# A nanobody against an IS200-like transposase domain

The target is a bacterial protein with an IS200-like transposase domain. The site is a stretch of histidine-rich strands, bordered by loops that carry arginine, asparagine and proline.

Target sequence: MARPLRIQHEGAFYHVTSRGNERKRIFFSKADYDRFKTYLEEAREKYAYRLHCYVLMPNHYHLLIETPGGNLSKVMHYINGSYTNYINRRKGRTGHLFQYPWGQPLT

Starting nanobody (VHH): QVQLQESGGGLVQAGGSLRLSCAASGSTEPFEAMGWYRQAPGKQREFVAISLYGRLFYAGSVKGRFTISRDNAKNTVYLQMNSLEPEDTAVYYCNVHRGPNEYWGQGTQVTVSA

A model of the two together, with the target as the first chain:
Amino acid sequence: MARPLRIQHEGAFYHVTSRGNERKRIFFSKADYDRFKTYLEEAREKYAYRLHCYVLMPNHYHLLIETPGGNLSKVMHYINGSYTNYINRRKGRTGHLFQYPWGQPLT
Amino acid sequence: QVQLQESGGGLVQAGGSLRLSCAASGSTEPFEAMGWYRQAPGKQREFVAISLYGRLFYAGSVKGRFTISRDNAKNTVYLQMNSLEPEDTAVYYCNVHRGPNEYWGQGTQVTVSA
């Protein structure tokens, strides 16, 4: 699921990881991967970050991302929160999907 | 438990080269990501280079001068640093990911004199 982007842009780079609680799956079907990508795009529109690469695995993901102005926490809260709400409704779950804290930013 | 050992740091003159190594032990599974970060005195830790599923990414300040590579048989990641500048002076840290788990080395000092 890797999608490299052009890496000529300046700014602070963050290698962000996020994983399911107890290493449980977070993606169960193609529709789940596609929905997560929708939230990535929505967050980009809201917070103007740049995505250089993402890797989506069944129980975790990686992002290589640039954020101007240090708004990474807001970006990650949006992405993980939105996707958690989607999965909870789809799977009849409650509570947190992702282990907190998500992976530490690079800069 | 994964353990990381960085080596290859030291003192070098500007324009010189160094090769850092980071050997990983305690895992029979492949690492999804292996990378290098650095922290200069008084600064936050910053990204240098990463190999993520075989794709290579570099910070703009080191692109063209540094090369990340990997020896899978030795479970070791390298950073070849050429054309070193005083601004490259920092402690260099190895970072690896196995599945959702992240591991850090203790760091190796690189000092570049004018």
């Amino acid at each position: 699921m890797a999608r490299p982007l052009r890496i000529q842009h300046e700014g602070a780079f963050y290698h962000v990881t996020s994983r399911g609680n107890e290493r449980k799956r977070i993606f169960f079907s193609k529709a789940d991967y596609d929905r997560f990508k929708t939230y990535l795009e929505e967050a980009r529109e809201k917070y103007a970050y740049r995505l250089h690469c993402y890797v989506l695995m069944p129980n975790h993901y990686h992002l290589l991302i640039e954020t101007p102005g240090g708004n990474l926490s807001k970006v990650m809260h949006y992405i993980n929160g939105s996707y958690t709400n989607y999965i909870n409704r789809r799977k009849g779950r409650t509570g947190h999907l992702f282990q907190y804290p998500w992976g530490q930013p690079l800069t | 438990q994964v353990q990381l050992q960085e080596s290859g740091g030291g003192l070098v003159q500007a324009g010189g080269s160094l090769r850092l190594s980071c050997a990983a032990s305690g895992s029979t599974e492949p690492f999804e990501a292996m990378g290098w970060y650095r922290q200069a005195p008084g600064k936050q830790r910053e990204f240098v280079a990463i190999s993520l599923y075989g794709r290579l990414f570099y910070a703009g300040s080191v692109k063209g001068r540094f090369t990340i590579s990997r020896d899978n048989a030795k479970n070791t990641v390298y950073l070849q640093m050429n054309s070193l500048e005083p601004e490259d002076t920092a402690v260099y840290y190895c970072n690896v990911h196995r599945g959702p788990n992240e591991y850090w080395g203790q760091g190796t000092q690189v000092t570049v004199s004018a």

Numbering runs sequentially along each chain rather than by an antibody scheme. All structures here are computed, not measured, so every effect on binding is a prediction.

The binder starts with CDR1 E32 hydrogen-bonded to target H60 and H62, CDR2 lying across the strands, and CDR3 reaching toward target R19 and R23. Each trial is compared with the parent sequence, meaning the best design up to that point.

## The CDR3 tip and the target's loops

In the first trial, P100A appears to have little effect on binding. The proline rests against target R19 and H60, whereas alanine touches R23 and makes a backbone hydrogen bond to R19. The exchange looks roughly even, and the parent stays.

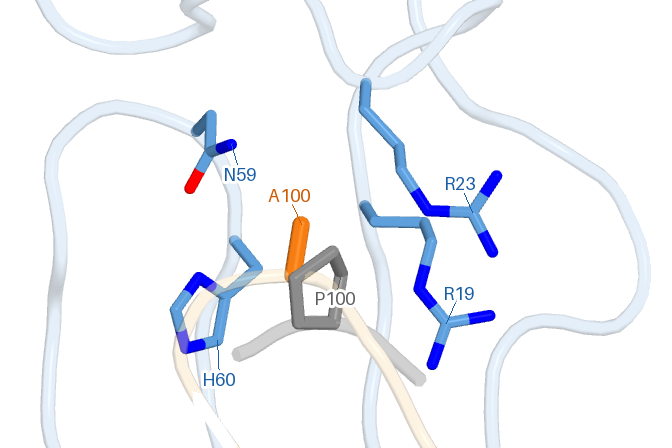
P100A near target R19, R23, N59 and H60, with the old side chain gray, the new one orange and target residues blue. These views use one predicted model apiece and draw its polar contacts as dashes; the description keeps to bonds found in a majority of the models.

With P100I in place, the binder is predicted to hold the target more loosely. Isoleucine also makes the backbone bond to target R19 and touches R23 and H60, but binder N101 loses its hydrogen bond to R19. Since alanine is tolerated, the branched bulk may be the problem.

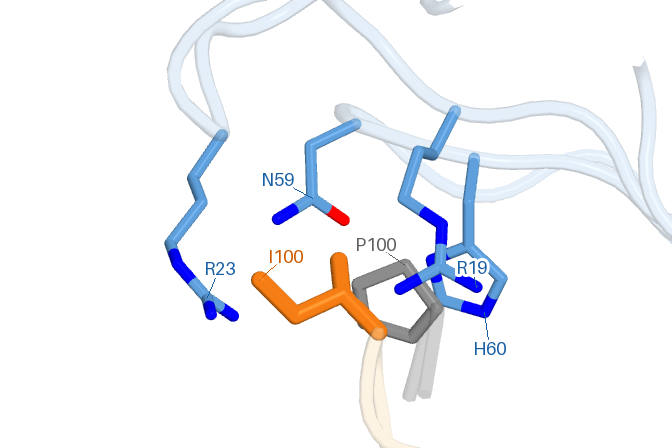
P100I with target R19, R23, N59 and H60.

The modeled complex suggests that G99Y tightens binding. Glycine only grazes target H60 and H62, while tyrosine lies against R19, R23, N59 and H60 and hydrogen-bonds to N59. An aromatic ring suits the flat faces of arginine and histidine, which may outweigh the loss of binder N101's bonds to both arginines. G99Y joins the parent sequence.

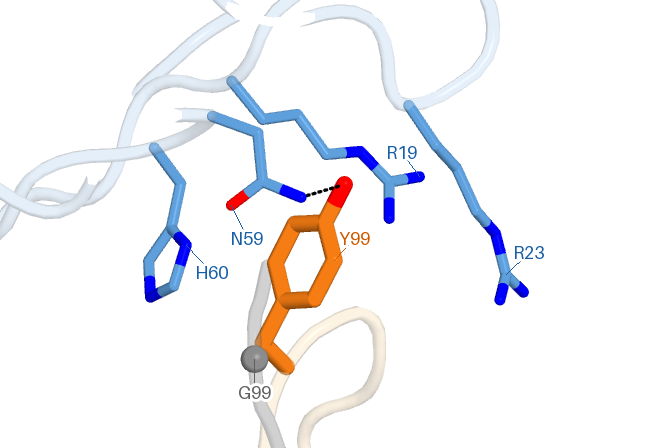
G99Y with target R19, R23, N59 and H60.

Y99K probably impairs binding severely. The variant cannot be placed reliably on the target, so there are no new contacts to read. Lysine removes the ring and would bring a positive charge near target R19 and R23, and either could hurt.

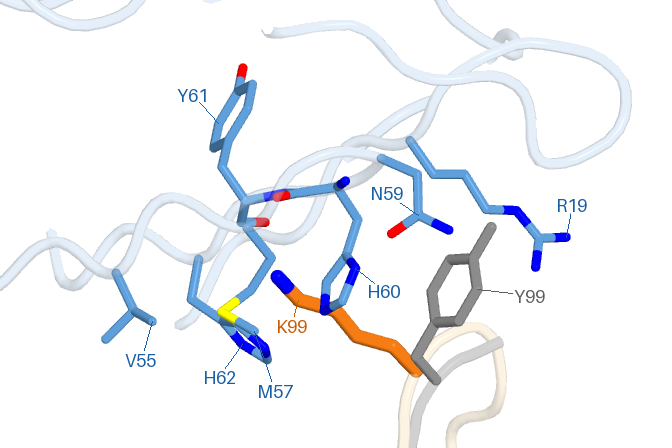
Y99K laid onto the earlier design's pose, near target R19, N59, H60 and H62.

## CDR1 and CDR2 over the strands

For A33K with L52M, the prediction is much weaker binding. In the parent, CDR1 A33 just brushes target H15, and CDR2 L52 sits against V55 and H62. The double mutant has no dependable binding mode, and this trial cannot divide the blame.

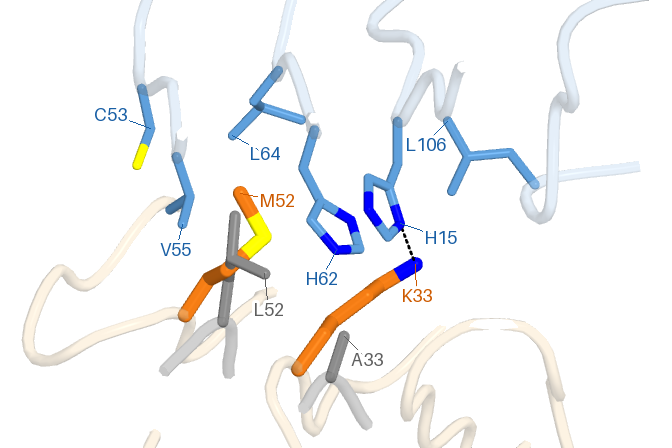
A33K and L52M with target H15, C53, V55 and H62.

The thing to know about Y53F, in CDR2, is that it is predicted to weaken the interaction sharply. The tyrosine contacts target V55 and M57, and with phenylalanine the model finds no convincing placement. Only a hydroxyl is removed, and the parent's contacts do not explain its importance.

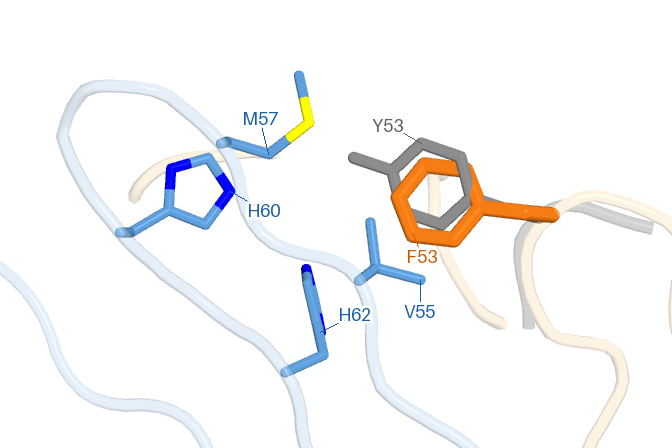
Y53F laid onto the earlier design's pose, near target V55, M57, H60 and H62.

F57L, also in CDR2, appears to leave binding about the same. Leucine keeps the contacts with target H52 and L64 and gives up C53. A ring seems unnecessary here, but the parent retains F57.

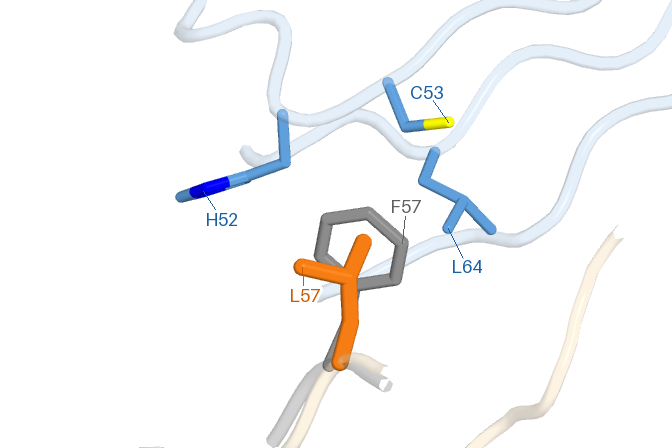
F57L with target H52, C53 and L64.

## CDR3 and the flanks of the site

When P100I is made in the Y99 background, the binder is expected to bind far more loosely. Here the proline touches target R23 and its backbone bonds to R19, while the isoleucine variant has no trustworthy pose. A branched side chain may sit even less comfortably beside the tyrosine.

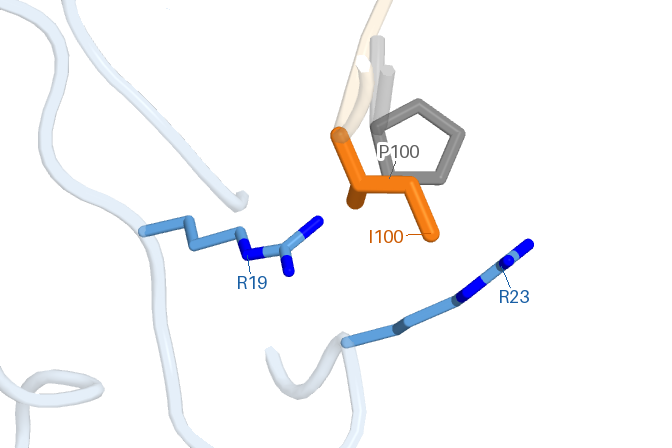
P100I laid onto the earlier design's pose, near target R19 and R23.

Modeling suggests that Y99A greatly loosens binding. A methyl group could hardly replace the tyrosine's contacts with target R19, R23, N59 and H60, and the binder's position becomes uncertain. Alanine is uncharged, so losing the large side chain seems damaging in itself.

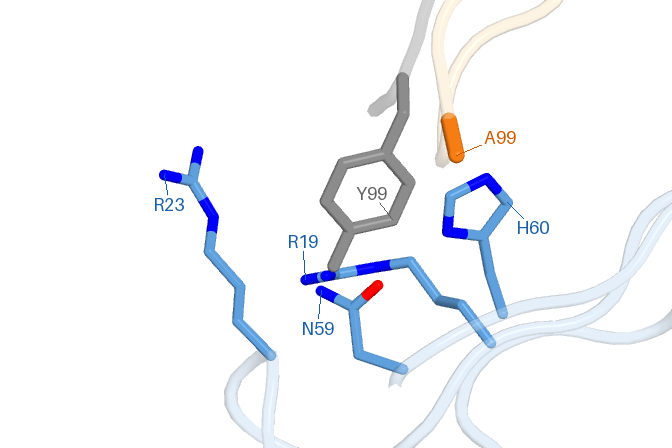
Y99A with target R19, R23, N59 and H60.

F57V together with E102Q probably improves binding. Valine keeps the contact with target H52 but loses C53 and L64 in this model. In CDR3, E102 only skims target P105, whereas glutamine rests against it and hydrogen-bonds to the Q104 backbone. Its amide can donate a hydrogen bond that a carboxylate cannot, though neither mutation is tested alone. Both are carried forward.

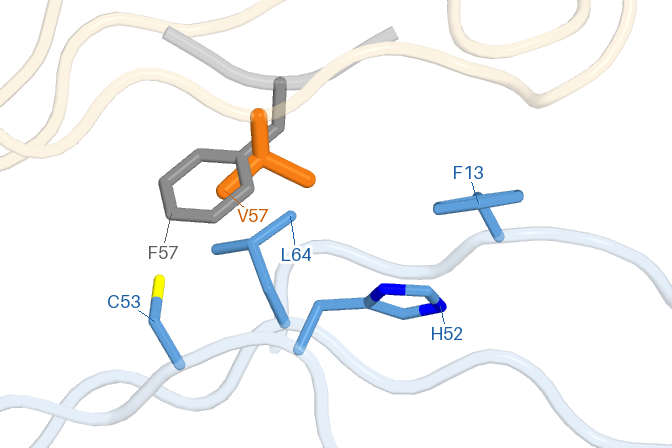
F57V with target F13, H52, C53 and L64.

## CDR2 against target V55 and H62

L52F comes out as much weaker in predicted binding than the parent. Leucine touches target V55 and H62, and phenylalanine adds H15, C53, Y54 and L64. Binder Y53 gains a hydrogen bond to H62, but E32 loses its bond to H60 and its packing against H62. The ring may be forcing its neighbors to rearrange, so the extra contact buys nothing.

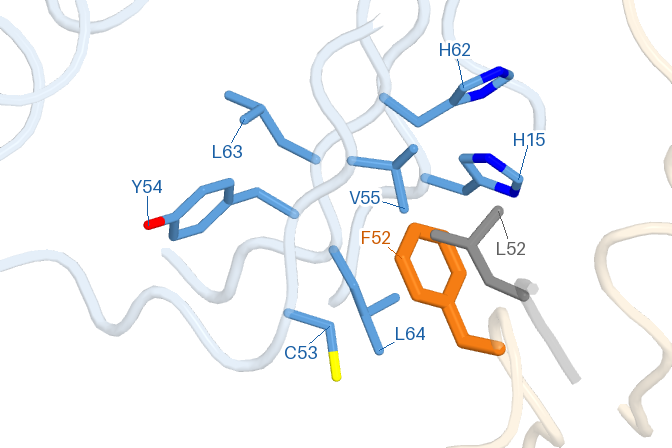
L52F with target H15, C53, Y54, V55, H62 and L64.

On its own, L52M is predicted to weaken the interaction. Methionine keeps target V55 and H62 and reaches H15 and C53. Binder E32 gains a bond to H62, while framework R45 loses touch with target T107. The contacts give no clear cause, though leucine's compact shape may simply fit better.

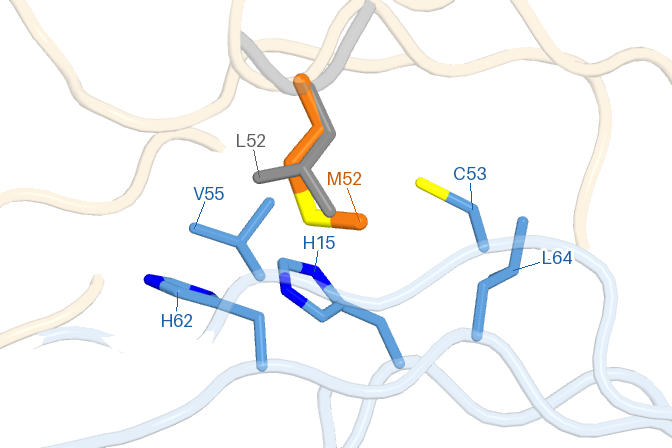
L52M with target H15, C53, V55, H62 and L64.

## Around the target's histidines

The reversion Y99G appears to impair binding. The tyrosine's contacts with target R19, R23, N59 and H60 shrink to a glancing touch on H60 and H62. Binder P100 shifts from R23 to H60, which apparently does not compensate.

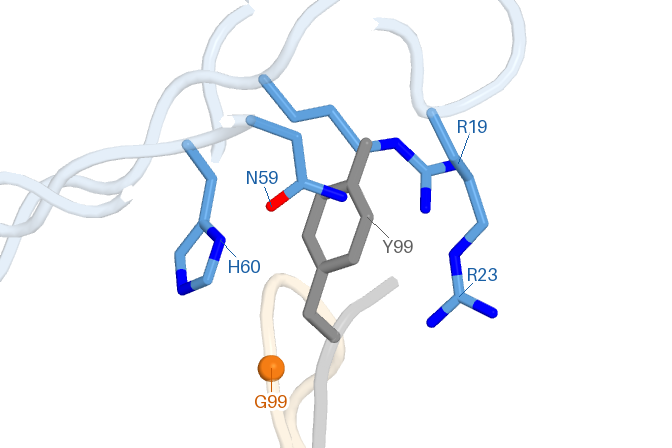
Y99G with target R19, R23, N59 and H60.

Once H97Y is introduced in CDR3, the binder is predicted to bind more tightly. The histidine contacts and hydrogen-bonds to target H15, while tyrosine gives up that bond and spans H15, T17 and H62. Binder E32 also regains its bond to H62. The larger ring plausibly covers this patch better, and H97Y enters the parent sequence.

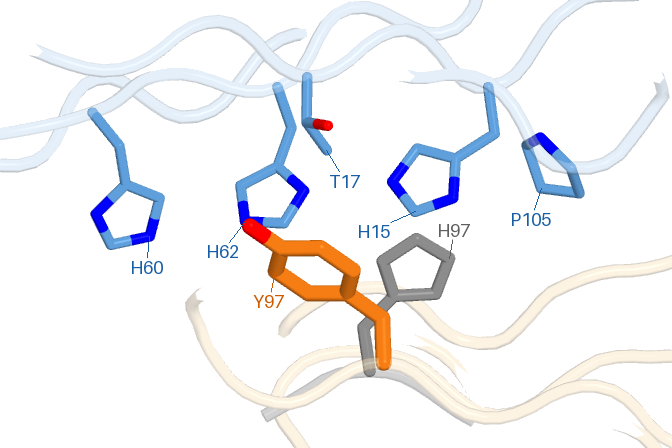
H97Y with target H15, T17, H60, H62 and P105.

The model suggests that L52K loosens binding drastically. It yields no reliable complex to compare with leucine's seat on target V55 and H62. Burying a charge there would be costly, and lysine also lacks leucine's compact shape.

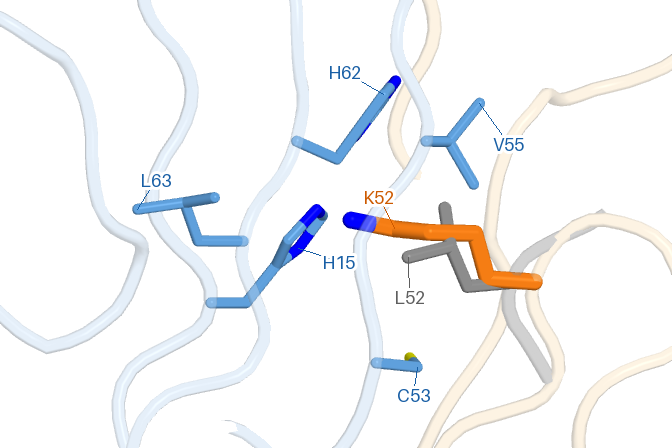
L52K laid onto the earlier design's pose, near target H15, C53, V55 and H62.

E32H with N95V probably impairs binding severely. In the parent, E32 hydrogen-bonds to target H60 and H62, and CDR3 N95 touches P105. The variant's placement is unresolved. Losing a carboxylate that bridges the histidines is a plausible cause, but the valine could contribute too.

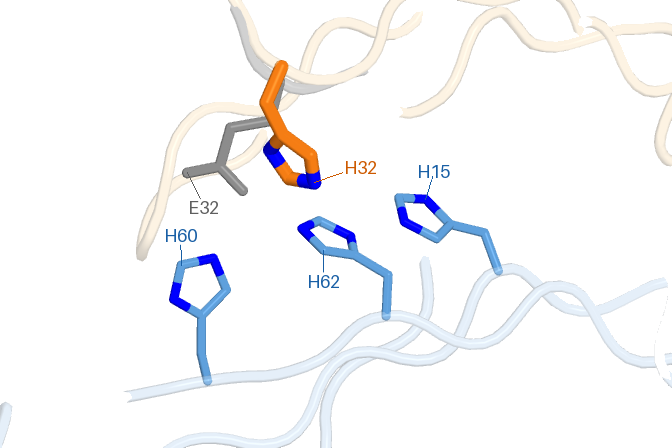
E32H laid onto the earlier design's pose, near target H15, H60 and H62.

For Y99G in the Y97 background, the prediction is a large loss of binding. Glycine keeps only a faint contact with target R19, and binder P100 comes away from both R19 and R23. The tyrosine at 97 apparently cannot stand in for the one at 99.

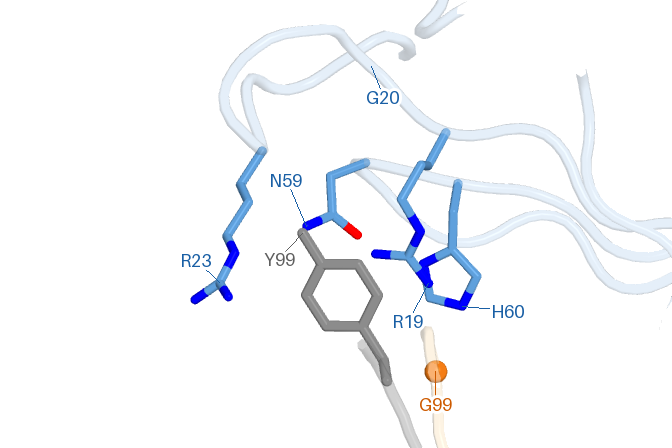
Y99G with target R19, G20, R23, N59 and H60.

Y97R is expected to weaken the interaction greatly. Arginine hydrogen-bonds to target H15, including its backbone, but abandons T17 and H62. Binder E32 loses its bond to H62, and framework Y37 and W104 leave target P105. Broad coverage seems to matter more here than added hydrogen bonds.

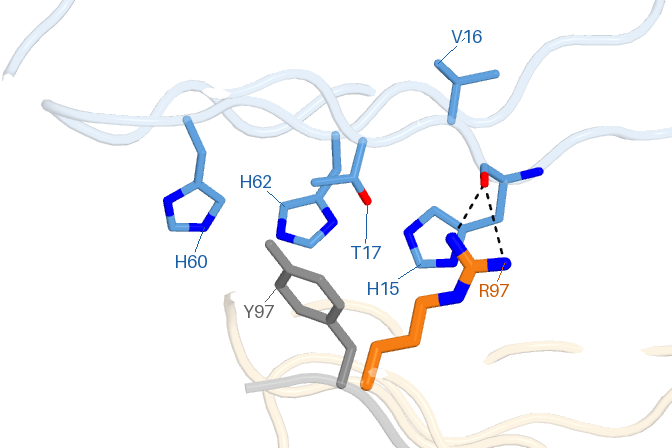
Y97R with target H15, V16, T17, H60 and H62.

Y97F with Y99A appears to impair binding heavily. Phenylalanine retains target H15, T17 and H62, while alanine keeps only H60, and binder Y37 loses target P105. Y99A was damaging alone in an earlier parent and could account for this, so the value of the Y97 hydroxyl remains open.

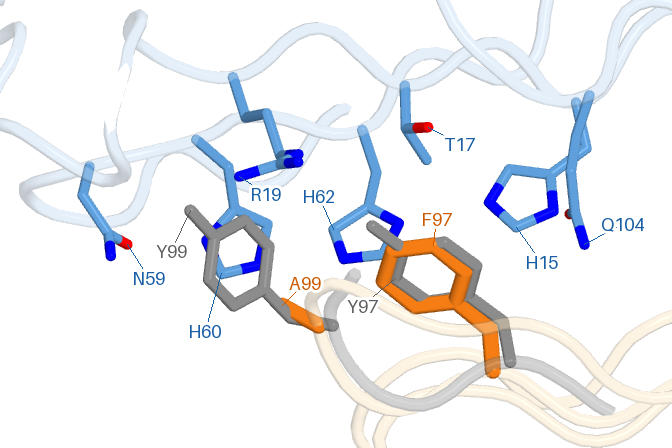
Y97F and Y99A with target H15, T17, R19, N59, H60 and H62.

## What the target wants

The best design carries F57V, H97Y, G99Y and E102Q. It is predicted to bind far better than the starting nanobody, and its interface is modeled with confidence.

Final sequence: QVQLQESGGGLVQAGGSLRLSCAASGSTEPFEAMGWYRQAPGKQREFVAISLYGRLVYAGSVKGRFTISRDNAKNTVYLQMNSLEPEDTAVYYCNVYRYPNQYWGQGTQVTVSA

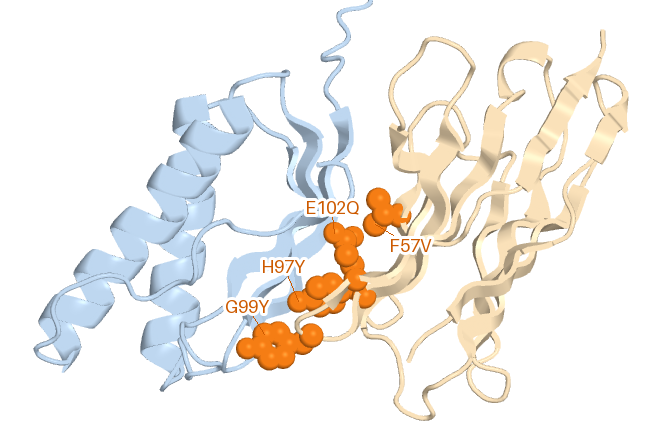
The whole final complex, with the target pale blue, the binder pale orange and side chains that differ from the start as orange spheres.

The predictions favor two tyrosines in CDR3: one at 97 across target H15, T17 and H62, and one at 99 against R19, R23, N59 and H60. In CDR2 they favor leucine at 52, on target V55 and H62, and tyrosine at 53, on V55 and M57. Binder E32, bridging target H60 and H62, looks worth keeping, although it is only changed as part of a pair.

There is more latitude at binder position 57, where a smaller hydrophobic residue serves, and the favored V57 comes with Q102 beside target P105. Proline suits binder position 100, with alanine tolerated in the starting background. Framework Y37, R45, F47 and W104, all untested, complete the interface around target F13, P105 and L106.

The models argue against positive side chains at binder positions 52, 97 and 99, small residues at 99, isoleucine at 100, and removing the hydroxyl at 53. They also disfavor phenylalanine and methionine at 52, which touch more of the target yet are predicted to bind it less well.